The target is arsenate reductase from a Flavobacteriales bacterium.

Target sequence: MKIYHNPRCSKSRNTLSALQQKSNNIEVIFYLKTSFKKNEILDILKKLNKNPFELIRKQEKIWKEKYQKRNITDQNEIIRILIKHPILIERPILIGEKFGVIGRDIESIEQFFHQEGI

Starting binder sequence: NYLFLFEIEDDGKVYAGAARVDKDANILSAMLFKDPRQRVNTKYFPDFLSKNKNYKLSKKLEEEIKKEAKEILEEEQ

Co-folded model of the target and the binder:
Amino acid sequence: MKIYHNPRCSKSRNTLSALQQKSNNIEVIFYLKTSFKKNEILDILKKLNKNPFELIRKQEKIWKEKYQKRNITDQNEIIRILIKHPILIERPILIGEKFGVIGRDIESIEQFFHQEGI
Amino acid sequence: NYLFLFEIEDDGKVYAGAARVDKDANILSAMLFKDPRQRVNTKYFPDFLSKNKNYKLSKKLEEEIKKEAKEILEEEQ
């Protein structure tokens, strides 16, 4: 299983801690230090069952200043923006074989545990 | 317990690795990489504080890792 992790985010830290109590085999991905490939984001979106707009952290300064007023509707353009500015991606993201969640609340994390059999 | 990557320059040499710390930035485990990484698997990161081959750090390097950890833990999102 994978977690897309931001160590500067308390929810990301707490979710990783919860996963570590359930498994000793977690791939931790520091996504702010690496570039997402388009295929990677498409796989994440498929496993989350979400469109790209649902990943956007709209409170981020760069979103408000550069993108909010453009009223972007093209999903491919949103994907390009998320790759360019990975801080805009909601975190943490938990990815299993066929299922994923945005692990920011206890219900989502428990659903992921159930789906992964942990 | 908090996991992060570090890159620290000491005497012209760059040390890259991963560290796991508690909420007070005490080092629980750490390892040095030969090459910088953007991902780690937790199976290579034991939960114990025993002396071992992969976690032998100089006191100066430990202090720099703790400083980085404190900075990371002070940021909240």

Every structure and outcome described here is a computational prediction, and none has been measured.

## Trial 1

Binder Phe4 rests on target Pro7, Leu73 lies against target Arg13, and Arg39 forms salt bridges with target Glu27 and Glu40. What follows from changing phenylalanine 4 to tyrosine, arginine 39 to aspartate and leucine 73 to aspartate?

Prediction: A large loss, with no reliable binding pose. Aspartate facing two glutamates would turn attraction into repulsion, though the other changes may share the blame. The starting binder remains the working design.

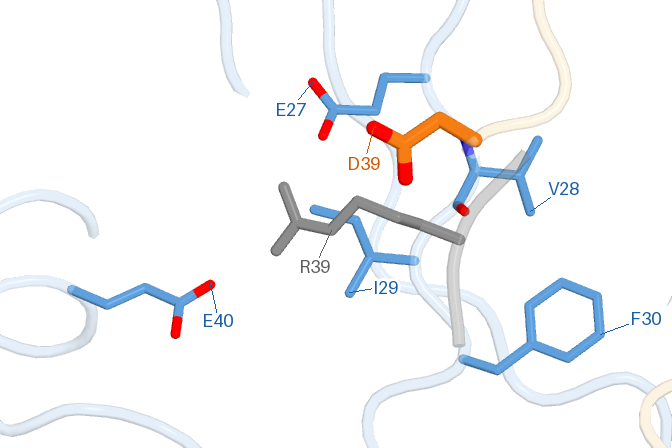
Arginine 39 to aspartate near target Glu27 and Glu40, with the old side chain gray, the new one orange and target residues blue. Throughout, dashed lines are the polar contacts of just the one model drawn; the discussion ignores those that don't recur across predictions.

## Trial 2

Binder Asn1 grazes target Ser17 and Gln20, while Ile72 contacts target Pro7 and Arg8. How does the design fare with asparagine 1 to aspartate and isoleucine 72 to tyrosine?

Prediction: It ranks lower, and its placement becomes uncertain. Tyrosine may be too bulky here, but its effect cannot be separated from the added charge.

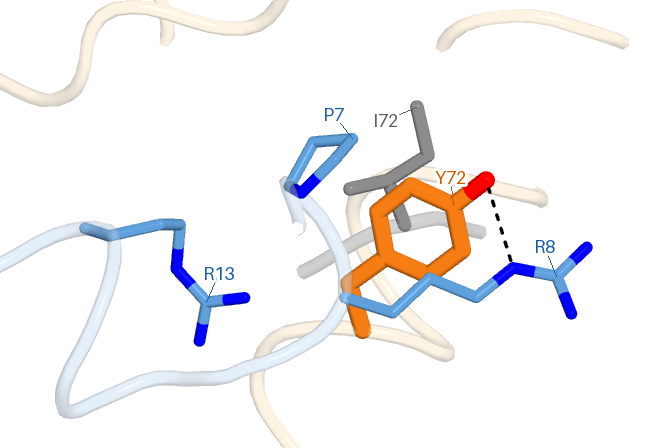
Isoleucine 72 to tyrosine, with target Pro7, Arg8 and Arg13.

## Trial 3

Binder Glu75 pairs with target Arg8, while Phe4 and Leu73 touch target Pro7 and Arg13, respectively. What do phenylalanine 4 to leucine, leucine 73 to valine and glutamate 75 to arginine do together?

Prediction: They are predicted to weaken binding, and no dependable pose emerges. Arginine would face another positive charge, and both smaller side chains offer less packing surface.

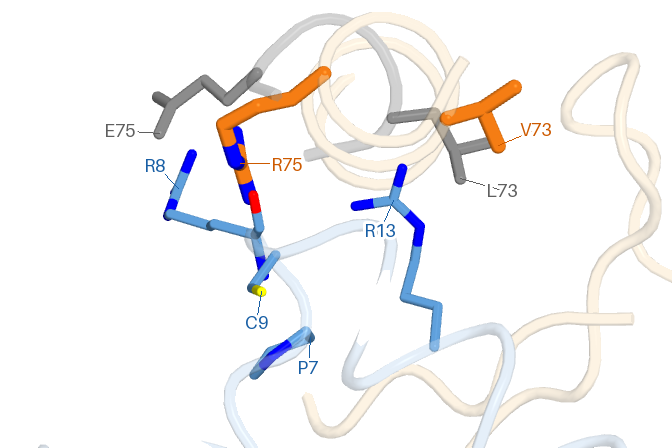
Glutamate 75 to arginine and leucine 73 to valine, overlaid on the earlier pose near target Arg8 and Arg13.

## Trial 4

In the binder's first strand, Tyr2 leans on target Arg13, and Leu3 touches target Val28 and makes a backbone hydrogen bond to target His5. What if we change tyrosine 2 to asparagine and leucine 3 to phenylalanine?

Prediction: The pair is predicted to be deleterious, leaving the pose unsettled. Losing one ring may cost packing, or adding the other may crowd the strand.

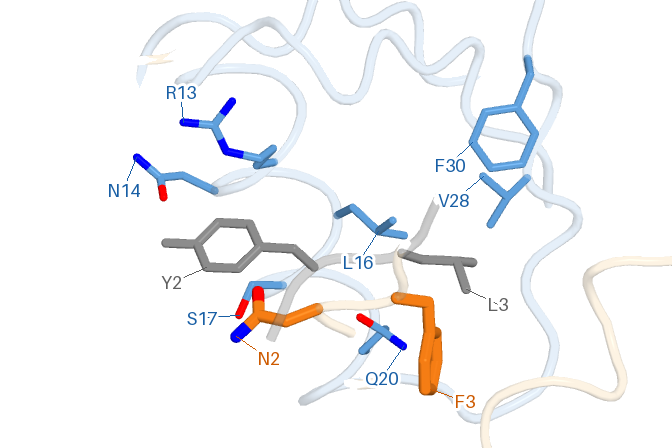
Leucine 3 to phenylalanine and tyrosine 2 to asparagine, overlaid on the earlier pose near target Arg13, Gln20 and Val28.

## Trial 5

Binder Leu5 sits against target Phe30 and Lys33, and Ile72 against target Pro7 and Arg8. Where do leucine 5 to tryptophan and isoleucine 72 to glutamate take the design?

Prediction: It ranks far lower and cannot be placed with confidence. Tryptophan may overfill its space, and glutamate gives up a nonpolar contact.

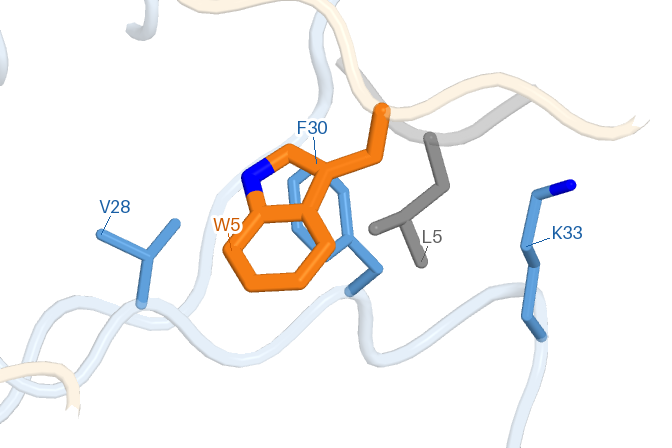
Leucine 5 to tryptophan, overlaid on the earlier pose beside target Val28, Phe30 and Lys33.

## Trial 6

Binder Leu5 still meets target Phe30 and Lys33. In the helices, Pro46 has no consistent target contact and Glu68 only brushes target Arg8. What comes of leucine 5 to isoleucine, proline 46 to arginine and glutamate 68 to leucine?

Prediction: A large gain, and all three changes enter the working design. The binder shifts on the target. Ile5 packs against target His5, Leu16, Val28 and Phe30, Arg46 hydrogen-bonds to target Gln20 and the Asn24 backbone, and Leu68 skims target Arg13. Binder Phe4 now lies on Arg13, and the Leu3 backbone bonds to Gln20.

Isoleucine suits strands and this largely nonpolar patch, while replacing proline may steady the helix as well as add hydrogen bonds. No change can be credited alone.

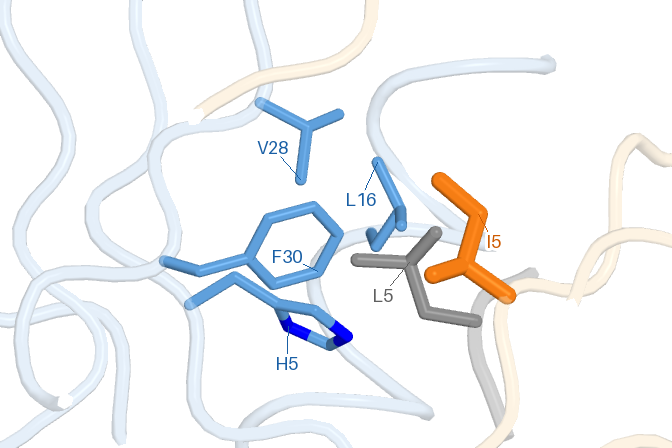
Leucine 5 to isoleucine among target His5, Leu16, Val28 and Phe30, with the old binder overlaid on the new pose.

## Trial 7

Binder Phe4 packs against target Arg13. In a binder loop, Gln38 touches target Thr34 and shares a backbone hydrogen bond with target Phe30. What is the effect of phenylalanine 4 to glutamate and glutamine 38 to tyrosine?

Prediction: The pair is predicted to diminish binding sharply, and no credible pose remains. A possible salt bridge to Arg13 may not repay the lost ring, or tyrosine may crowd the loop.

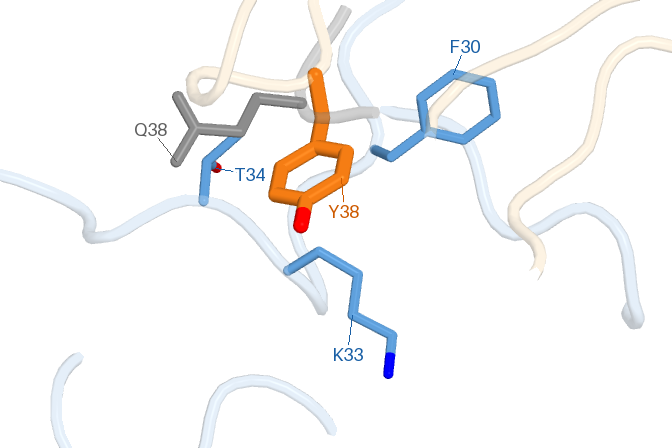
Glutamine 38 to tyrosine, with target Phe30, Lys33 and Thr34.

## Trial 8

Binder Ile72, in the second helix, now rests on target Arg13. Does isoleucine 72 to valine, the removal of a single carbon, matter?

Prediction: The variant ranks higher and becomes the working design. Valine keeps the Arg13 contact. Elsewhere, binder Phe33 reaches target Phe30, while binder Glu75 loses a hydrogen bond to target Asn14. The smaller side chain may let the binder settle more comfortably.

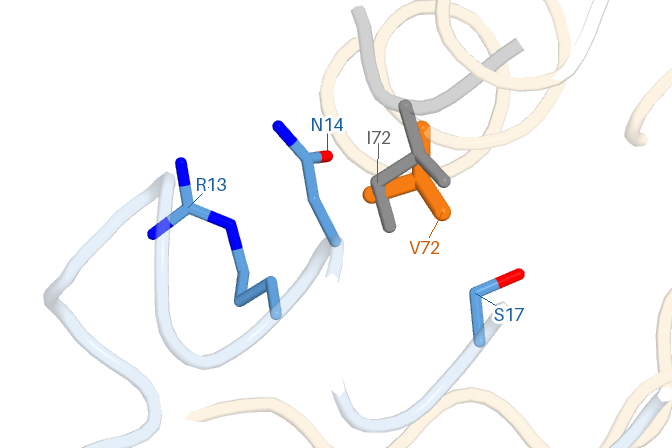
Isoleucine 72 to valine, with target Arg13, Asn14 and Ser17.

## Trial 9

Binder Phe4 and Val72 both contact target Arg13. How does the design respond to phenylalanine 4 to aspartate and valine 72 to tyrosine?

Prediction: It ranks much lower, without a trustworthy pose. Both contacts with Arg13 are altered at once, so either change could be responsible.

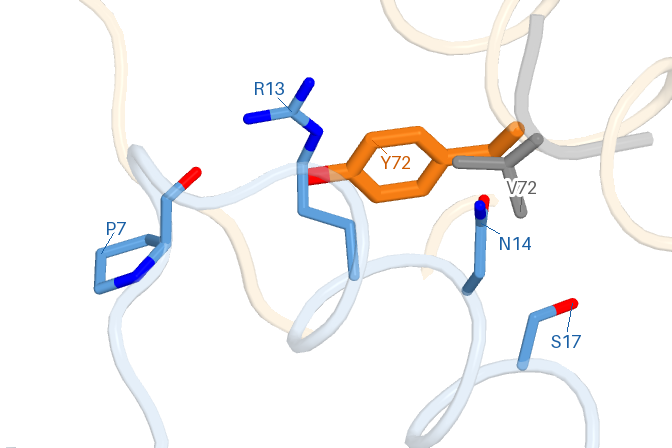
Valine 72 to tyrosine, overlaid on the earlier pose near target Pro7, Arg13, Asn14 and Ser17.

## Trial 10

What does phenylalanine 4 to aspartate do by itself, replacing the binder ring that lies on target Arg13?

Prediction: It is predicted to weaken binding greatly, again leaving the pose unresolved. This change could account for the previous loss without the tyrosine. Since tyrosine, leucine and glutamate at position 4 also appeared only in lower-ranking variants, phenylalanine's particular shape may matter, whether for the interface or the binder's own fold.

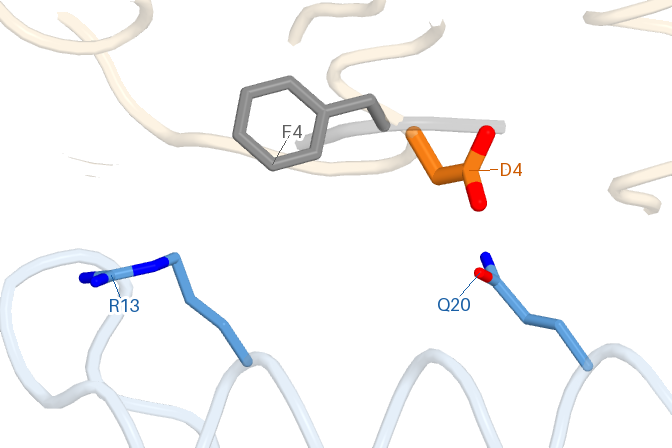
Phenylalanine 4 to aspartate, with target Arg13 and Gln20.

## Trial 11

Binder Phe33, on the third strand, touches the ring of target Phe30. What happens with phenylalanine 33 to leucine?

Prediction: A large loss. Leucine makes no lasting contact with the target. Although still hydrophobic, it probably lacks the reach and flat face needed to meet Phe30.

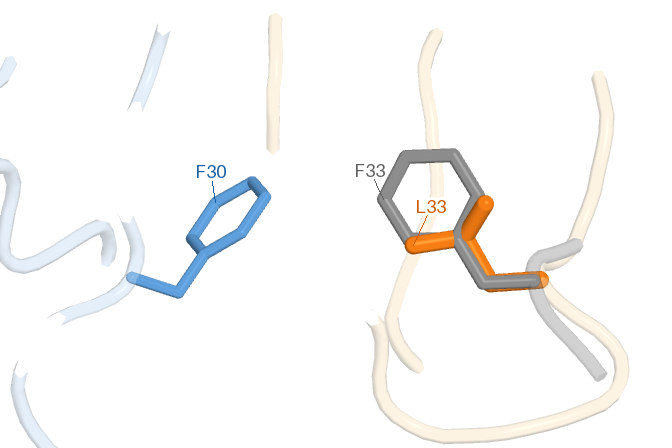
Phenylalanine 33 to leucine beside target Phe30.

## Trial 12

Along the binder's first strand, the Leu3 backbone bonds to target Gln20, Ile5 packs against target Leu16, Val28 and Phe30, and Glu9 pairs with target Arg8. What should we expect from leucine 3 to phenylalanine, isoleucine 5 to threonine and glutamate 9 to isoleucine?

Prediction: The combination is predicted to be strongly deleterious. Thr5 hydrogen-bonds to target His5 and keeps Phe30, but loses Leu16 and Val28. Phe3 only grazes Gln20, Ile9 has no stable partner, and binder Phe4 leaves target Arg13. One new hydrogen bond seems poor compensation for the lost packing and salt bridge.

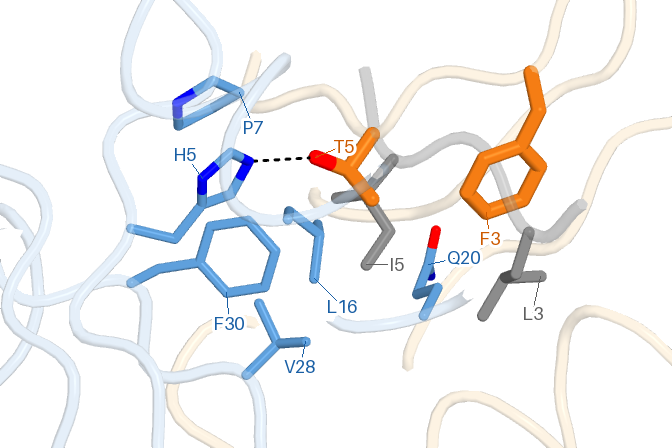
Isoleucine 5 to threonine and leucine 3 to phenylalanine, with target His5, Leu16, Gln20, Val28 and Phe30.

## Trial 13

Binder Glu76 hydrogen-bonds to target Ser17 and Gln21. What does shortening it, glutamate 76 to aspartate, do?

Prediction: The change is predicted to be neutral and is not kept. Aspartate makes both hydrogen bonds, suggesting that either length can deliver the carboxylate.

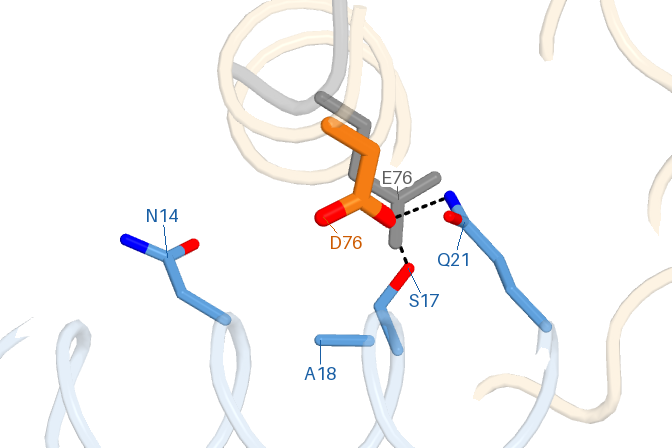
Glutamate 76 to aspartate, with target Ser17 and Gln21.

## Trial 14

Binder Tyr2 lies on target Ser17 and Gln20, and Val72 on target Arg13. Binder Lys43 touches target Asn25 and bonds backbone to backbone with target Asn24. How do tyrosine 2 to histidine, lysine 43 to threonine and valine 72 to phenylalanine play out?

Prediction: The variant ranks far lower. Thr43 keeps the Asn24 bond and adds another, and Phe72 reaches both Arg13 and Ser17. However, His2 has no regular contact, and binder Phe4, Ile5 and Glu9 lose target Arg13, Val28 and Arg8, respectively. The larger ring at position 72 may displace the first strand, though it is not tested alone.

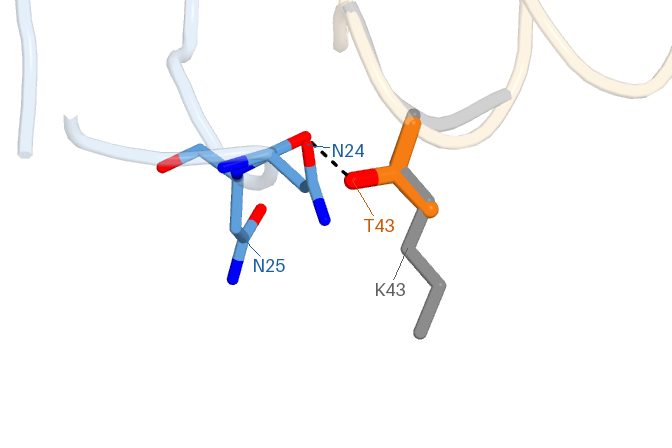
Lysine 43 to threonine, with target Asn24 and Asn25.

## Trial 15

Binder Glu71 makes only glancing contact with target Arg13. What is the result of glutamate 71 to aspartate?

Prediction: Neither a gain nor a loss, so glutamate stays. Aspartate brushes target Asn14 instead, and trading one marginal contact for another probably matters little.

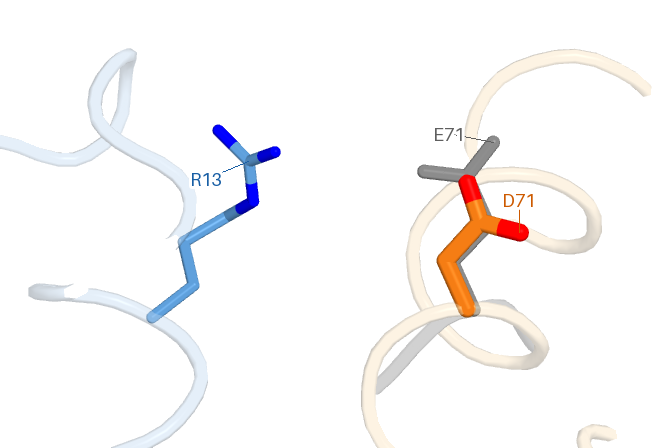
Glutamate 71 to aspartate near target Arg13.

## Trial 16

Binder Glu7 packs against target Pro7 and forms salt bridges with target Arg8 and Lys33. Binder Leu3 and Lys43 make backbone hydrogen bonds to target Gln20 and Asn24, respectively. What follows from leucine 3 to isoleucine, glutamate 7 to alanine and lysine 43 to arginine?

Prediction: These changes are predicted to diminish binding heavily, and no convincing pose is found. Alanine cannot form either salt bridge, making it a plausible cause, although the two conservative changes may contribute.

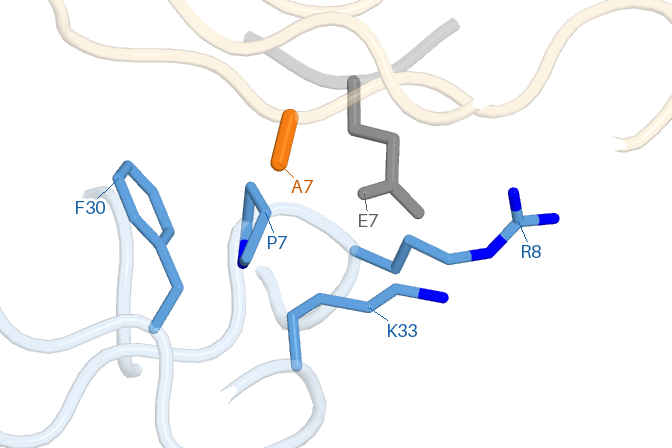
Glutamate 7 to alanine, with target Pro7, Arg8, Phe30 and Lys33.

## Trial 17

Binder Ala16, on the second strand, has no persistent target contact, and Gln38 now only skims target Phe30. What do alanine 16 to isoleucine and glutamine 38 to threonine bring?

Prediction: They are predicted to boost binding, and both join the working design. Ile16 packs against target Pro7, Phe30 and Lys33. Thr38 restores the backbone hydrogen bond with Phe30 and touches target Lys33 and Thr34. Filling a gap and securing the loop may outweigh the salt bridges lost from binder Glu7 to Lys33 and Glu9 to target Arg8. Each change's share is unknown.

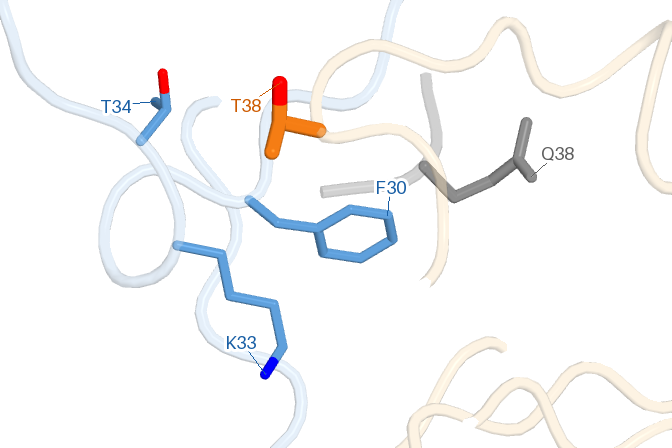
Glutamine 38 to threonine, with target Phe30, Lys33 and Thr34.

## What the predictions favor

The design from trial 17 is the best overall, ranking far above the start with a confidently modelled interface. It carries Ile5, Ile16, Thr38, Arg46, Leu68 and Val72.

Final binder sequence: NYLFIFEIEDDGKVYIGAARVDKDANILSAMLFKDPRTRVNTKYFRDFLSKNKNYKLSKKLEEEIKKLAKEVLEEEQ

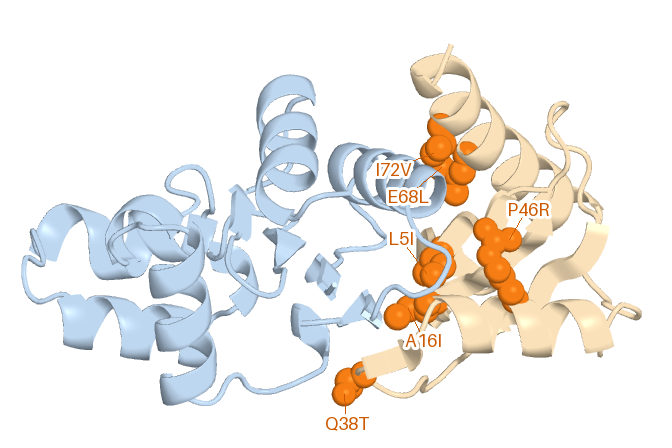
The final complex, with the target pale blue, the binder pale orange and side chains that differ from the start as orange spheres.

The predictions favor nonpolar packing around target Phe30, supplied by binder Ile5, Ile16 and Phe45. Beside it, binder Thr38, Val40 and Thr42 pair their backbones with target Phe30, Val28 and Ile26. Polar partners complete the surface: binder Arg39 for target Glu40, Arg46 for Gln20, Glu7 near Arg8, and either acidic residue at position 76 for Ser17 and Gln21. Against target Arg13, compact valine at binder position 72 is preferred to isoleucine.

They also favor keeping binder Phe4 and Phe33, whose single replacements bring large predicted losses, even though neither is among the final model's main contacts. On the weaker evidence of combined changes, they argue against bulky rings at binder positions 3, 5 and 72, a polar residue at position 5, and removing or reversing the charges at positions 7 and 39.